Mutating a minibinder against a lipocalin from Argas monolakensis

Target lipocalin: MTPFFLALAACLVGVSHANTNDVWEAMRTSTNFYLMQRSFSKAERQCVYASINQTDSASYTYQFISGYRFPNSTWFRTAYWARAENDETGTRTRFIVSRTRGAQGQQHDLVFSDNTTCTILKVYNPANPSQALGCELWATLQSASSLPVVCNSTYTQNCSAIVEHNYQSTCPTVLPPPGASTT

Starting binder: QSENEIISSDEAWRRVQRLVDRFQREQAAGLAGRPGVITEDELLERANRIASRAENPKLARAKVVAALQ

A model of the two together, with the target as the first chain:
Amino acid sequence: MTPFFLALAACLVGVSHANTNDVWEAMRTSTNFYLMQRSFSKAERQCVYASINQTDSASYTYQFISGYRFPNSTWFRTAYWARAENDETGTRTRFIVSRTRGAQGQQHDLVFSDNTTCTILKVYNPANPSQALGCELWATLQSASSLPVVCNSTYTQNCSAIVEHNYQSTCPTVLPPPGASTT
Amino acid sequence: QSENEIISSDEAWRRVQRLVDRFQREQAAGLAGRPGVITEDELLERANRIASRAENPKLARAKVVAALQ
Repeated sequence: MTPFFLALAACLVGVSHANTNDVWEAMRTSTNFYLMQRSFSKAERQCVYASINQTDSASYTYQFISGYRFPNSTWFRTAYWARAENDETGTRTRFIVSRTRGAQGQQHDLVFSDNTTCTILKVYNPANPSQALGCELWATLQSASSLPVVCNSTYTQNCSAIVEHNYQSTCPTVLPPPGASTT
Repeated sequence: QSENEIISSDEAWRRVQRLVDRFQREQAAGLAGRPGVITEDELLERANRIASRAENPKLARAKVVAALQ
């Protein structure tokens, strides 16, 4: 029996994962993401997405487009800025979303990322950053139709009950959606 | 003249939520494109104006993010 087969298997396993506690890494796993579910209500928005438009590694800053579909198949979308920041322990778990670069924004904390398919964020009340609103489970575009079990089980362990199911099989397979920005 | 008043950040959040709810209802009713129906651009413009009138505009803008998403 040759050790070469063991070495090859280890290389393939090493390429396939590495959970991260760094939200900068977690939100760079893809250009496009779908929101799968929330533990708090936002009026049943369908096919909630985020599309990374620009990144700046020097300041850990993203510009992204985020939007959603209403039941009548019309869309709303707009641009946001986000920056990754350290928490009190020095770990880069904070993701601050704002309408303008560098502005005060809504805090999201990284709960979990498998660094390949899914990211779980805890979302905070912008008026009271000690008060969480709930969790969001985000998937890469490629994984939204078939999310690994670890994503759902980790959400269940760390988050309250699902209140909204945002992803549907009818969500576009290309992001940003066709016609989402049309007049 | 409520359009000129200074409002709290919580009131700014509530007003933007009502605009989003109106937009959603009008879109769901198939009214897009009719006179007097709020457009996406008008929603964003009005949301920005509401935040600028808040007693703490920076905090109101953060709350507007939460309302828009």

The structures and binding outcomes here are computational predictions, and none has been measured.

1. Binder leucine 44 to phenylalanine changed helix 2 of the starting baseline, which had no reliably placed interface. Predicted affinity held about level. Phe44 lay against the target's Arg99, but the mutation was not kept.

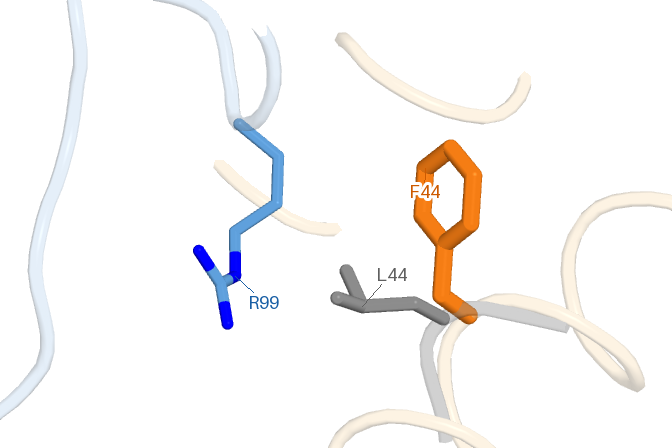
Leucine 44 to phenylalanine beside target Arg99, with the old side chain gray, the new one orange and target residues blue. Only one of the repeated predictions is pictured each time, with dashes for its possible hydrogen bonds; only those that persist from model to model count as bonds in the text.

2. Phenylalanine 23 to isoleucine in helix 1 was paired with glutamate 40 to asparagine in helix 2, neither site having assignable contacts. The variant came out behind in the prediction. Its placement remained too uncertain to explain why.

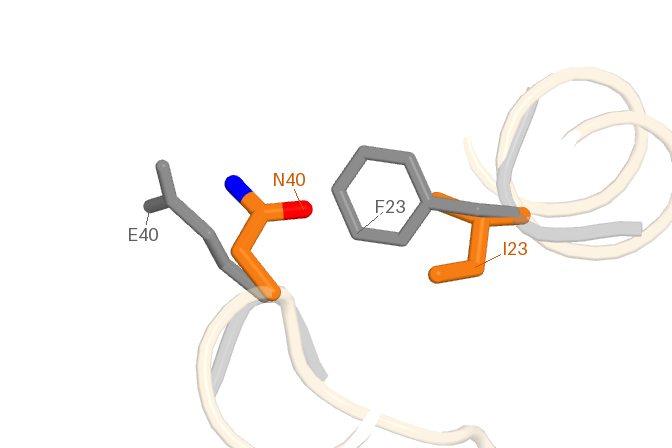
Phenylalanine 23 to isoleucine and glutamate 40 to asparagine, with no target residue close enough to draw.

3. Glutamate 40 to phenylalanine swapped a charge for an aromatic ring. Computed binding went down, again without a dependable pose to interpret.

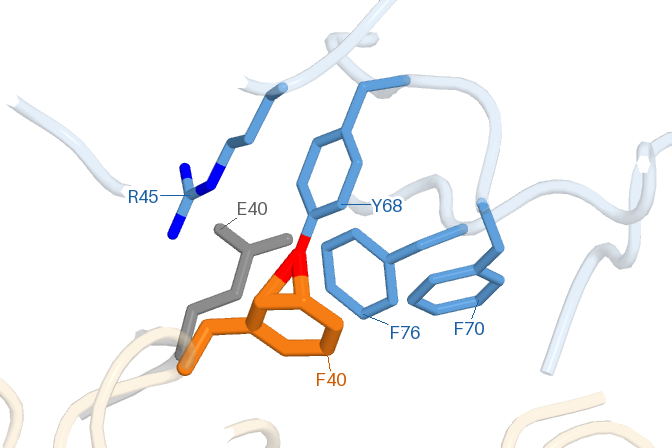
Glutamate 40 to phenylalanine, with target Arg45, Tyr68, Phe70 and Phe76.

4. Alanine 62 to histidine and leucine 68 to glutamate made helix 3 more polar, at sites with no established partners. Predicted affinity was lower, and the docking stayed unresolved.

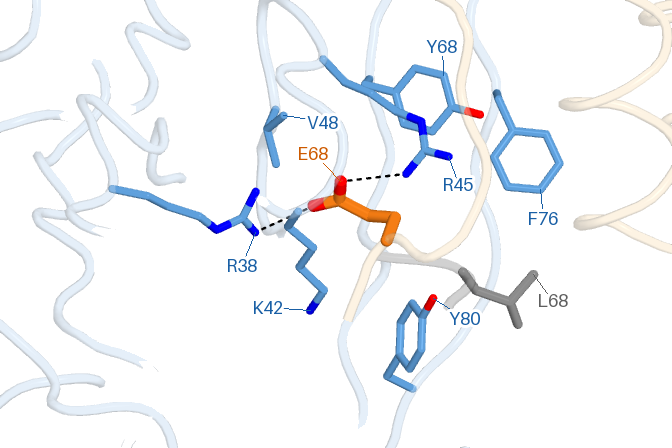
Leucine 68 to glutamate, with target Arg45, Tyr68, Phe76 and Tyr80.

5. Tryptophan 13 to tyrosine shrank a helix 1 aromatic whose contacts were likewise undefined. Predicted affinity rose sharply, and this variant became the baseline. Tyr13 had no consistent target contact, so the benefit may have been indirect, perhaps through the arrangement of the binder's helices.

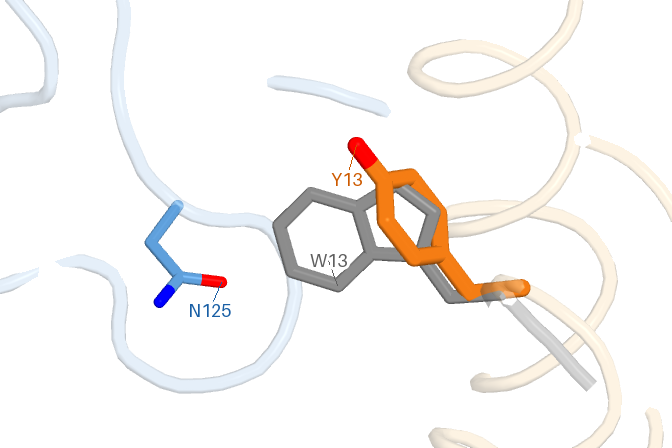
Tryptophan 13 to tyrosine, with target Asn125.

6. Valine 20 to histidine came with glutamine 69 to valine. Val20 had touched the target's Phe70, while the terminal Gln69 met target Tyr80 and hydrogen-bonded to Arg45 through its backbone. Computed binding dropped. His20 formed hydrogen bonds with target Arg45 and Tyr68, but Val69 kept only Tyr80, and binder Leu68 lost its backbone bond to target Tyr68. Loosening of the C-terminus may have outweighed the new bonds.

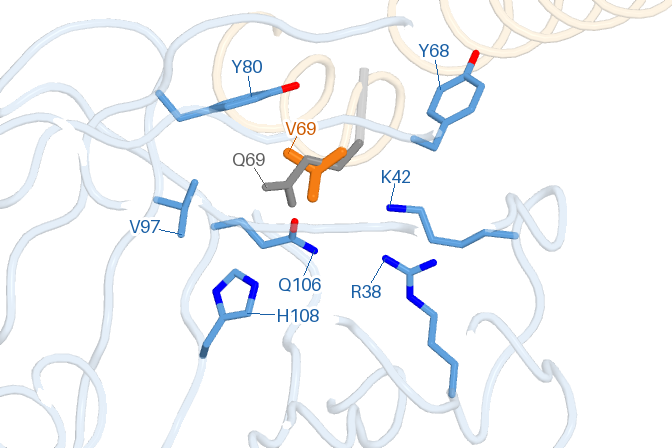
Glutamine 69 to valine, with target Arg38, Lys42, Tyr80 and Val97.

7. Phenylalanine 23 to leucine was combined with leucine 44 to phenylalanine. Phe23 had rested on the target's Phe70 and Phe76, and Leu44 on Phe76 and Thr78. The pair came out ahead in the prediction and joined the baseline. Leu23 retained Phe76, Phe44 reached target Ala79 and Arg99, and binder Asn48 gained a hydrogen bond to Arg99. An aromatic face suits arginine, though Phe44 alone had made little difference in the starting binder, so the credit could not be divided.

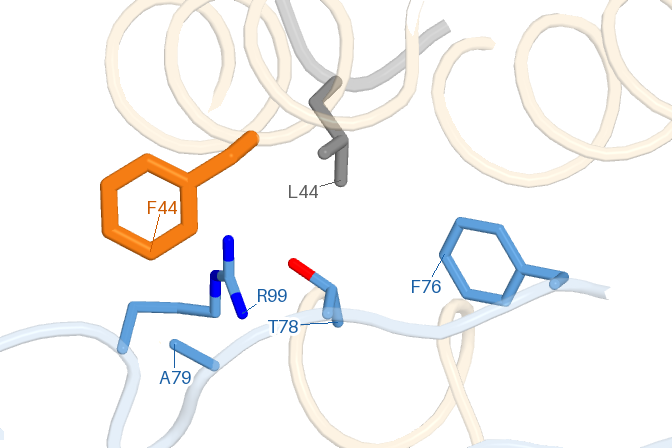
Leucine 44 to phenylalanine, with target Phe76, Thr78, Ala79 and Arg99.

8. Leucine 23 to tryptophan and glutamine 24 to asparagine altered neighbors touching target Phe76 and Phe70, respectively. Predicted affinity fell steeply. Trp23 contacted both rings and Asn24 hydrogen-bonded to target Tyr68, but binder Val20 lost Phe70 and Phe76. The bulky indole may have displaced helix 1.

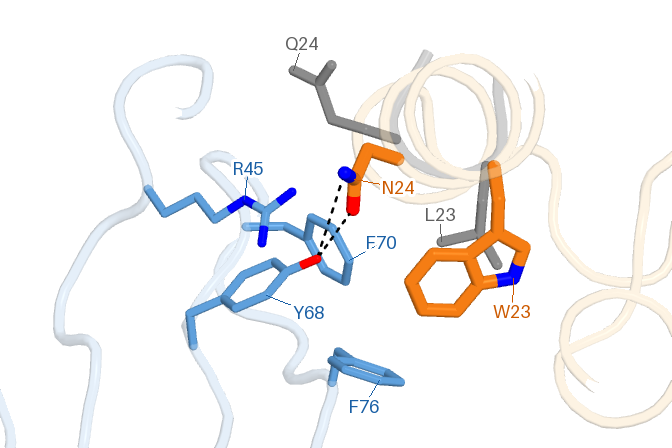
Leucine 23 to tryptophan and glutamine 24 to asparagine, with target Tyr68, Phe70 and Phe76.

9. Aspartate 10 to glutamate, at a helix 1 site without a regular partner, accompanied glutamine 69 to leucine, at the terminus bound to target Arg45 and Tyr80. Computed binding went down substantially. Glu10 also found no steady partner, while Leu69 added target Val97 and a backbone bond to Tyr80. However, binder Phe44 lost target Ala79 and binder Asn48 lost its bond to Arg99, suggesting a local gain at the expense of helix 2.

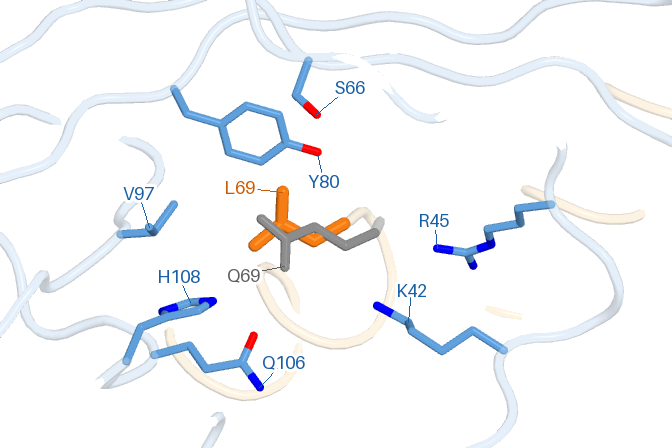
Glutamine 69 to leucine, with target Arg45, Tyr80 and Val97.

10. Arginine 61 to aspartate and lysine 63 to isoleucine removed positive charges from helix 3. Arg61 had hydrogen-bonded to the target's Gln104, and Lys63 had lain against Pro126 and Ala127. Predicted affinity was higher, and both mutations were carried forward. Asp61 nestled against target Ser98, Arg99 and Ala103, bonding to the backbone of Arg99 and Thr100. Ile63 kept Pro126, which binder Tyr13 now also reached. A short carboxylate suits backbone amides and isoleucine suits proline, so either mutation could have helped.

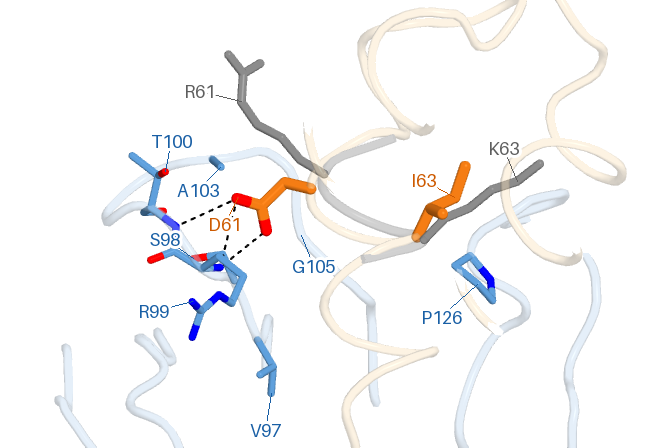
Arginine 61 to aspartate and lysine 63 to isoleucine, with target Ser98, Arg99, Thr100, Ala103 and Pro126.

11. Glutamate 40 to isoleucine was made with valine 65 to aspartate. Glu40 had touched target Phe76, while Val65 sat among Tyr80, Val97, Ser98 and Arg99. The variant finished far behind in the prediction. Ile40 had no lasting contact. Asp65 formed a salt bridge with Arg99 but gave up its other partners, and binder Asp61 lost its hold on Ser98 and Arg99. Putting a charge into a partly hydrophobic site probably cost more than the bridge returned.

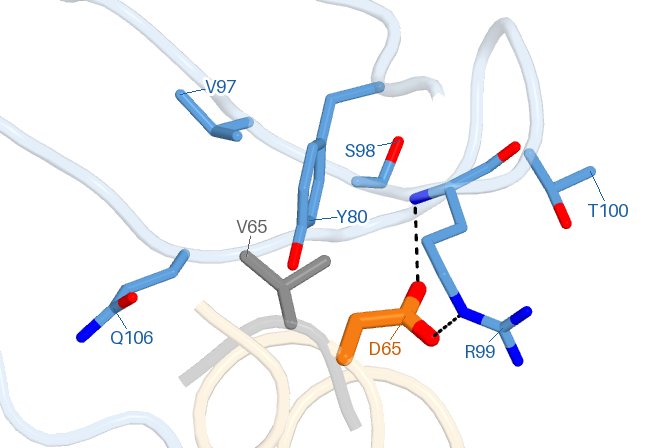
Valine 65 to aspartate, with target Tyr80, Val97, Ser98 and Arg99.

12. Glutamine 27 to methionine was paired with alanine 62 to leucine. Gln27 had met target Phe70 and bonded through its backbone to Asn72, while Ala62 fitted against Gly105, Gln106 and Pro126. There was a large fall in predicted affinity. Met27 disengaged, Leu62 kept only Pro126, and binder Leu59 and Asp61 also lost contacts. Leucine may have been too big for the alanine's space, although the loss at position 27 could also have mattered.

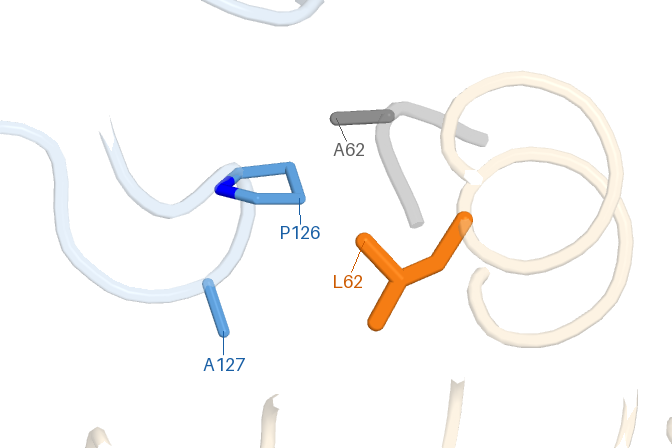
Alanine 62 to leucine, with target Pro126 and Ala127.

13. Aspartate 61 to asparagine neutralized the residue bonded to the backbone of target Arg99 and Thr100. Computed binding went down. Asn61 kept the same neighbors and still hydrogen-bonded to both residues, though no longer to the Thr100 backbone. The carboxylate was probably a better partner for this loop and its arginine.

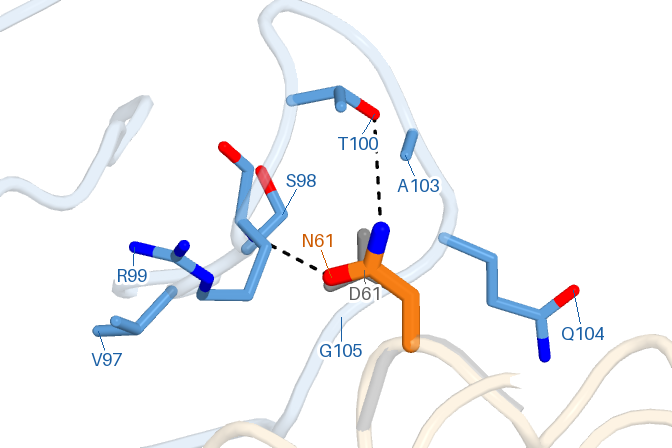
Aspartate 61 to asparagine, with target Ser98, Arg99, Thr100 and Ala103.

14. Glutamine 24 to asparagine returned, now with leucine 59 to isoleucine. Gln24 had hydrogen-bonded to target Tyr68 and touched Phe70, while Leu59 in helix 3 met Ala127 and Pro129. Predicted affinity rose, making this the baseline. Asn24 preserved the glutamine's interactions and Ile59 only grazed target Gln104, Pro126 and Ala127, so the contacts did not explain the gain. The result did point to Trp23 as the likelier problem in variant 8.

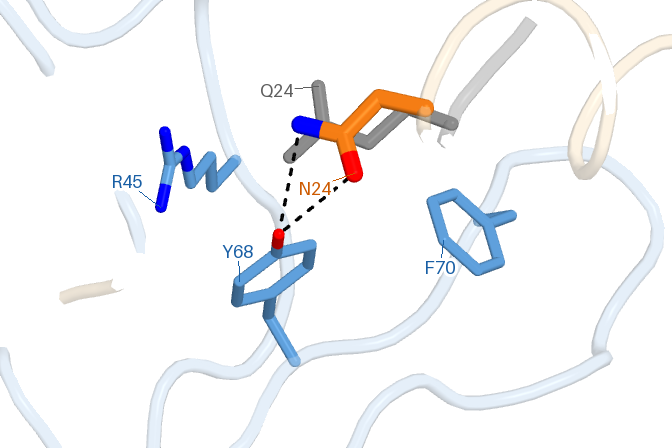
Glutamine 24 to asparagine, with target Arg45, Tyr68 and Phe70.

15. Serine 9 to asparagine, beside target Ala127, was combined with aspartate 61 to asparagine at the target's Arg99 loop. Predicted affinity was essentially unchanged, and the baseline stayed. Asn9 kept Ala127, and Asn61 bonded as in variant 13. Either Asn9 compensated or the charge mattered less in this background.

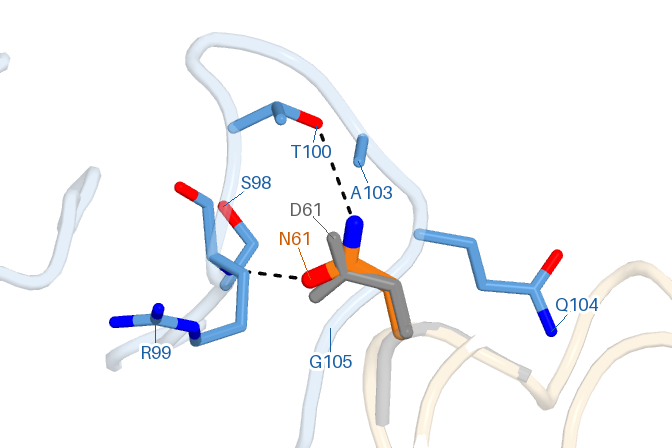
Aspartate 61 to asparagine, with target Ser98, Arg99, Thr100 and Ala103.

16. Alanine 28 to glycine was tried with aspartate 61 to asparagine. Ala28 had touched target Phe70 and made a backbone bond to Asn72, while Asp61 held the Arg99 loop. The variant came out well behind in the prediction. Gly28 lost its contacts and Asn61 moved to target Arg77, indicating a shifted pose. Since Asn61 had just been tolerated, glycine was the stronger suspect, as it removes a methyl group and tends to weaken helices.

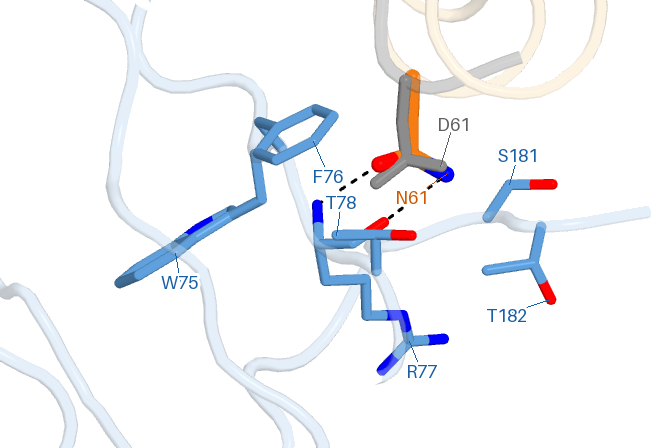
Aspartate 61 to asparagine, with target Trp75, Phe76, Arg77 and Thr78.

17. Phenylalanine 44 to arginine replaced the ring lying against target Phe76 and Arg99. Predicted affinity fell. Arg44 lost that packing and brought its positive charge close to Arg99, while binder Leu68 lost target Tyr80. Repulsion and poorer packing probably both contributed.

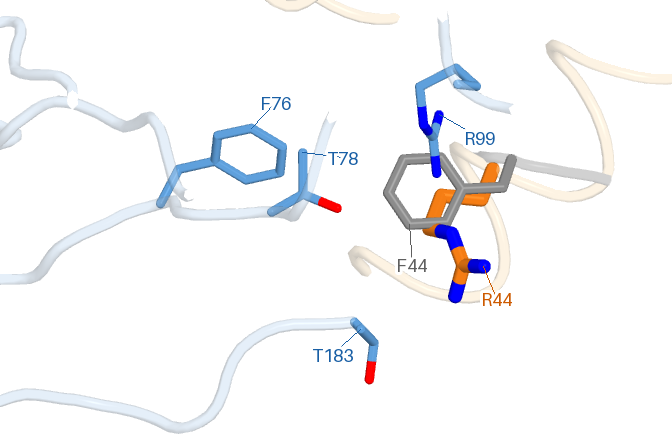
Phenylalanine 44 to arginine, with target Phe76, Thr78 and Arg99.

Variant 14 was the best overall, far ahead of the start in the prediction and with a confidently modelled interface. It carried Tyr13, Leu23, Asn24, Phe44, Ile59, Asp61 and Ile63.

Final binder: QSENEIISSDEAYRRVQRLVDRLNREQAAGLAGRPGVITEDELFERANRIASRAENPKIADAIVVAALQ

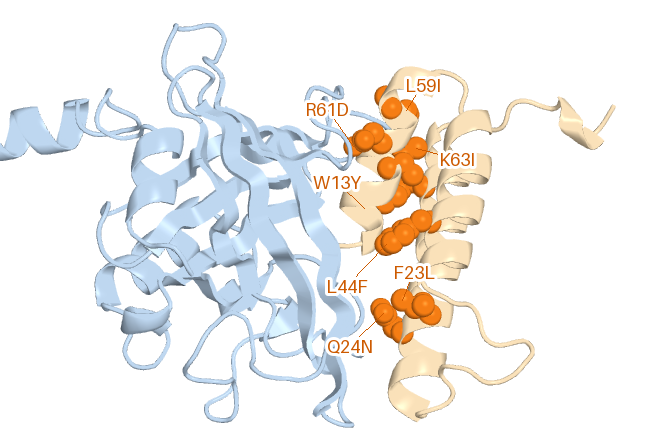
The final complex, with the target pale blue, the binder pale orange and the mutated side chains as orange spheres.

The predictions favored a binder that covered the target's aromatic patch of Tyr68, Phe70 and Phe76 with modest side chains: leucine at 23, a hydrogen-bonding amide at 24, and Gln27 and Ala28 reaching toward target Asn72. Beside target Arg99, they favored an uncharged hydrophobe at binder position 44 and a short hydrogen-bond acceptor at 61, with aspartate the safer choice.

The best models also kept binder Ala62 small, Val65 nonpolar against target Tyr80 and Val97, and Ile63 and Tyr13 against target Pro126. Tyrosine at 13 was strongly favored over tryptophan. Binder Leu68 lay on target Phe76 and Tyr80, while the backbone of residues 66 to 69 bonded to target Arg38, Lys42 and Arg45.

The predictions argued against positive charge at binder position 44 and against replacing Glu40 with phenylalanine. Less certainly, because these mutations came in pairs, they disfavored extra bulk at 23 or 62, glycine at 28, acids at 65 or 68, and aliphatic replacements for Gln69.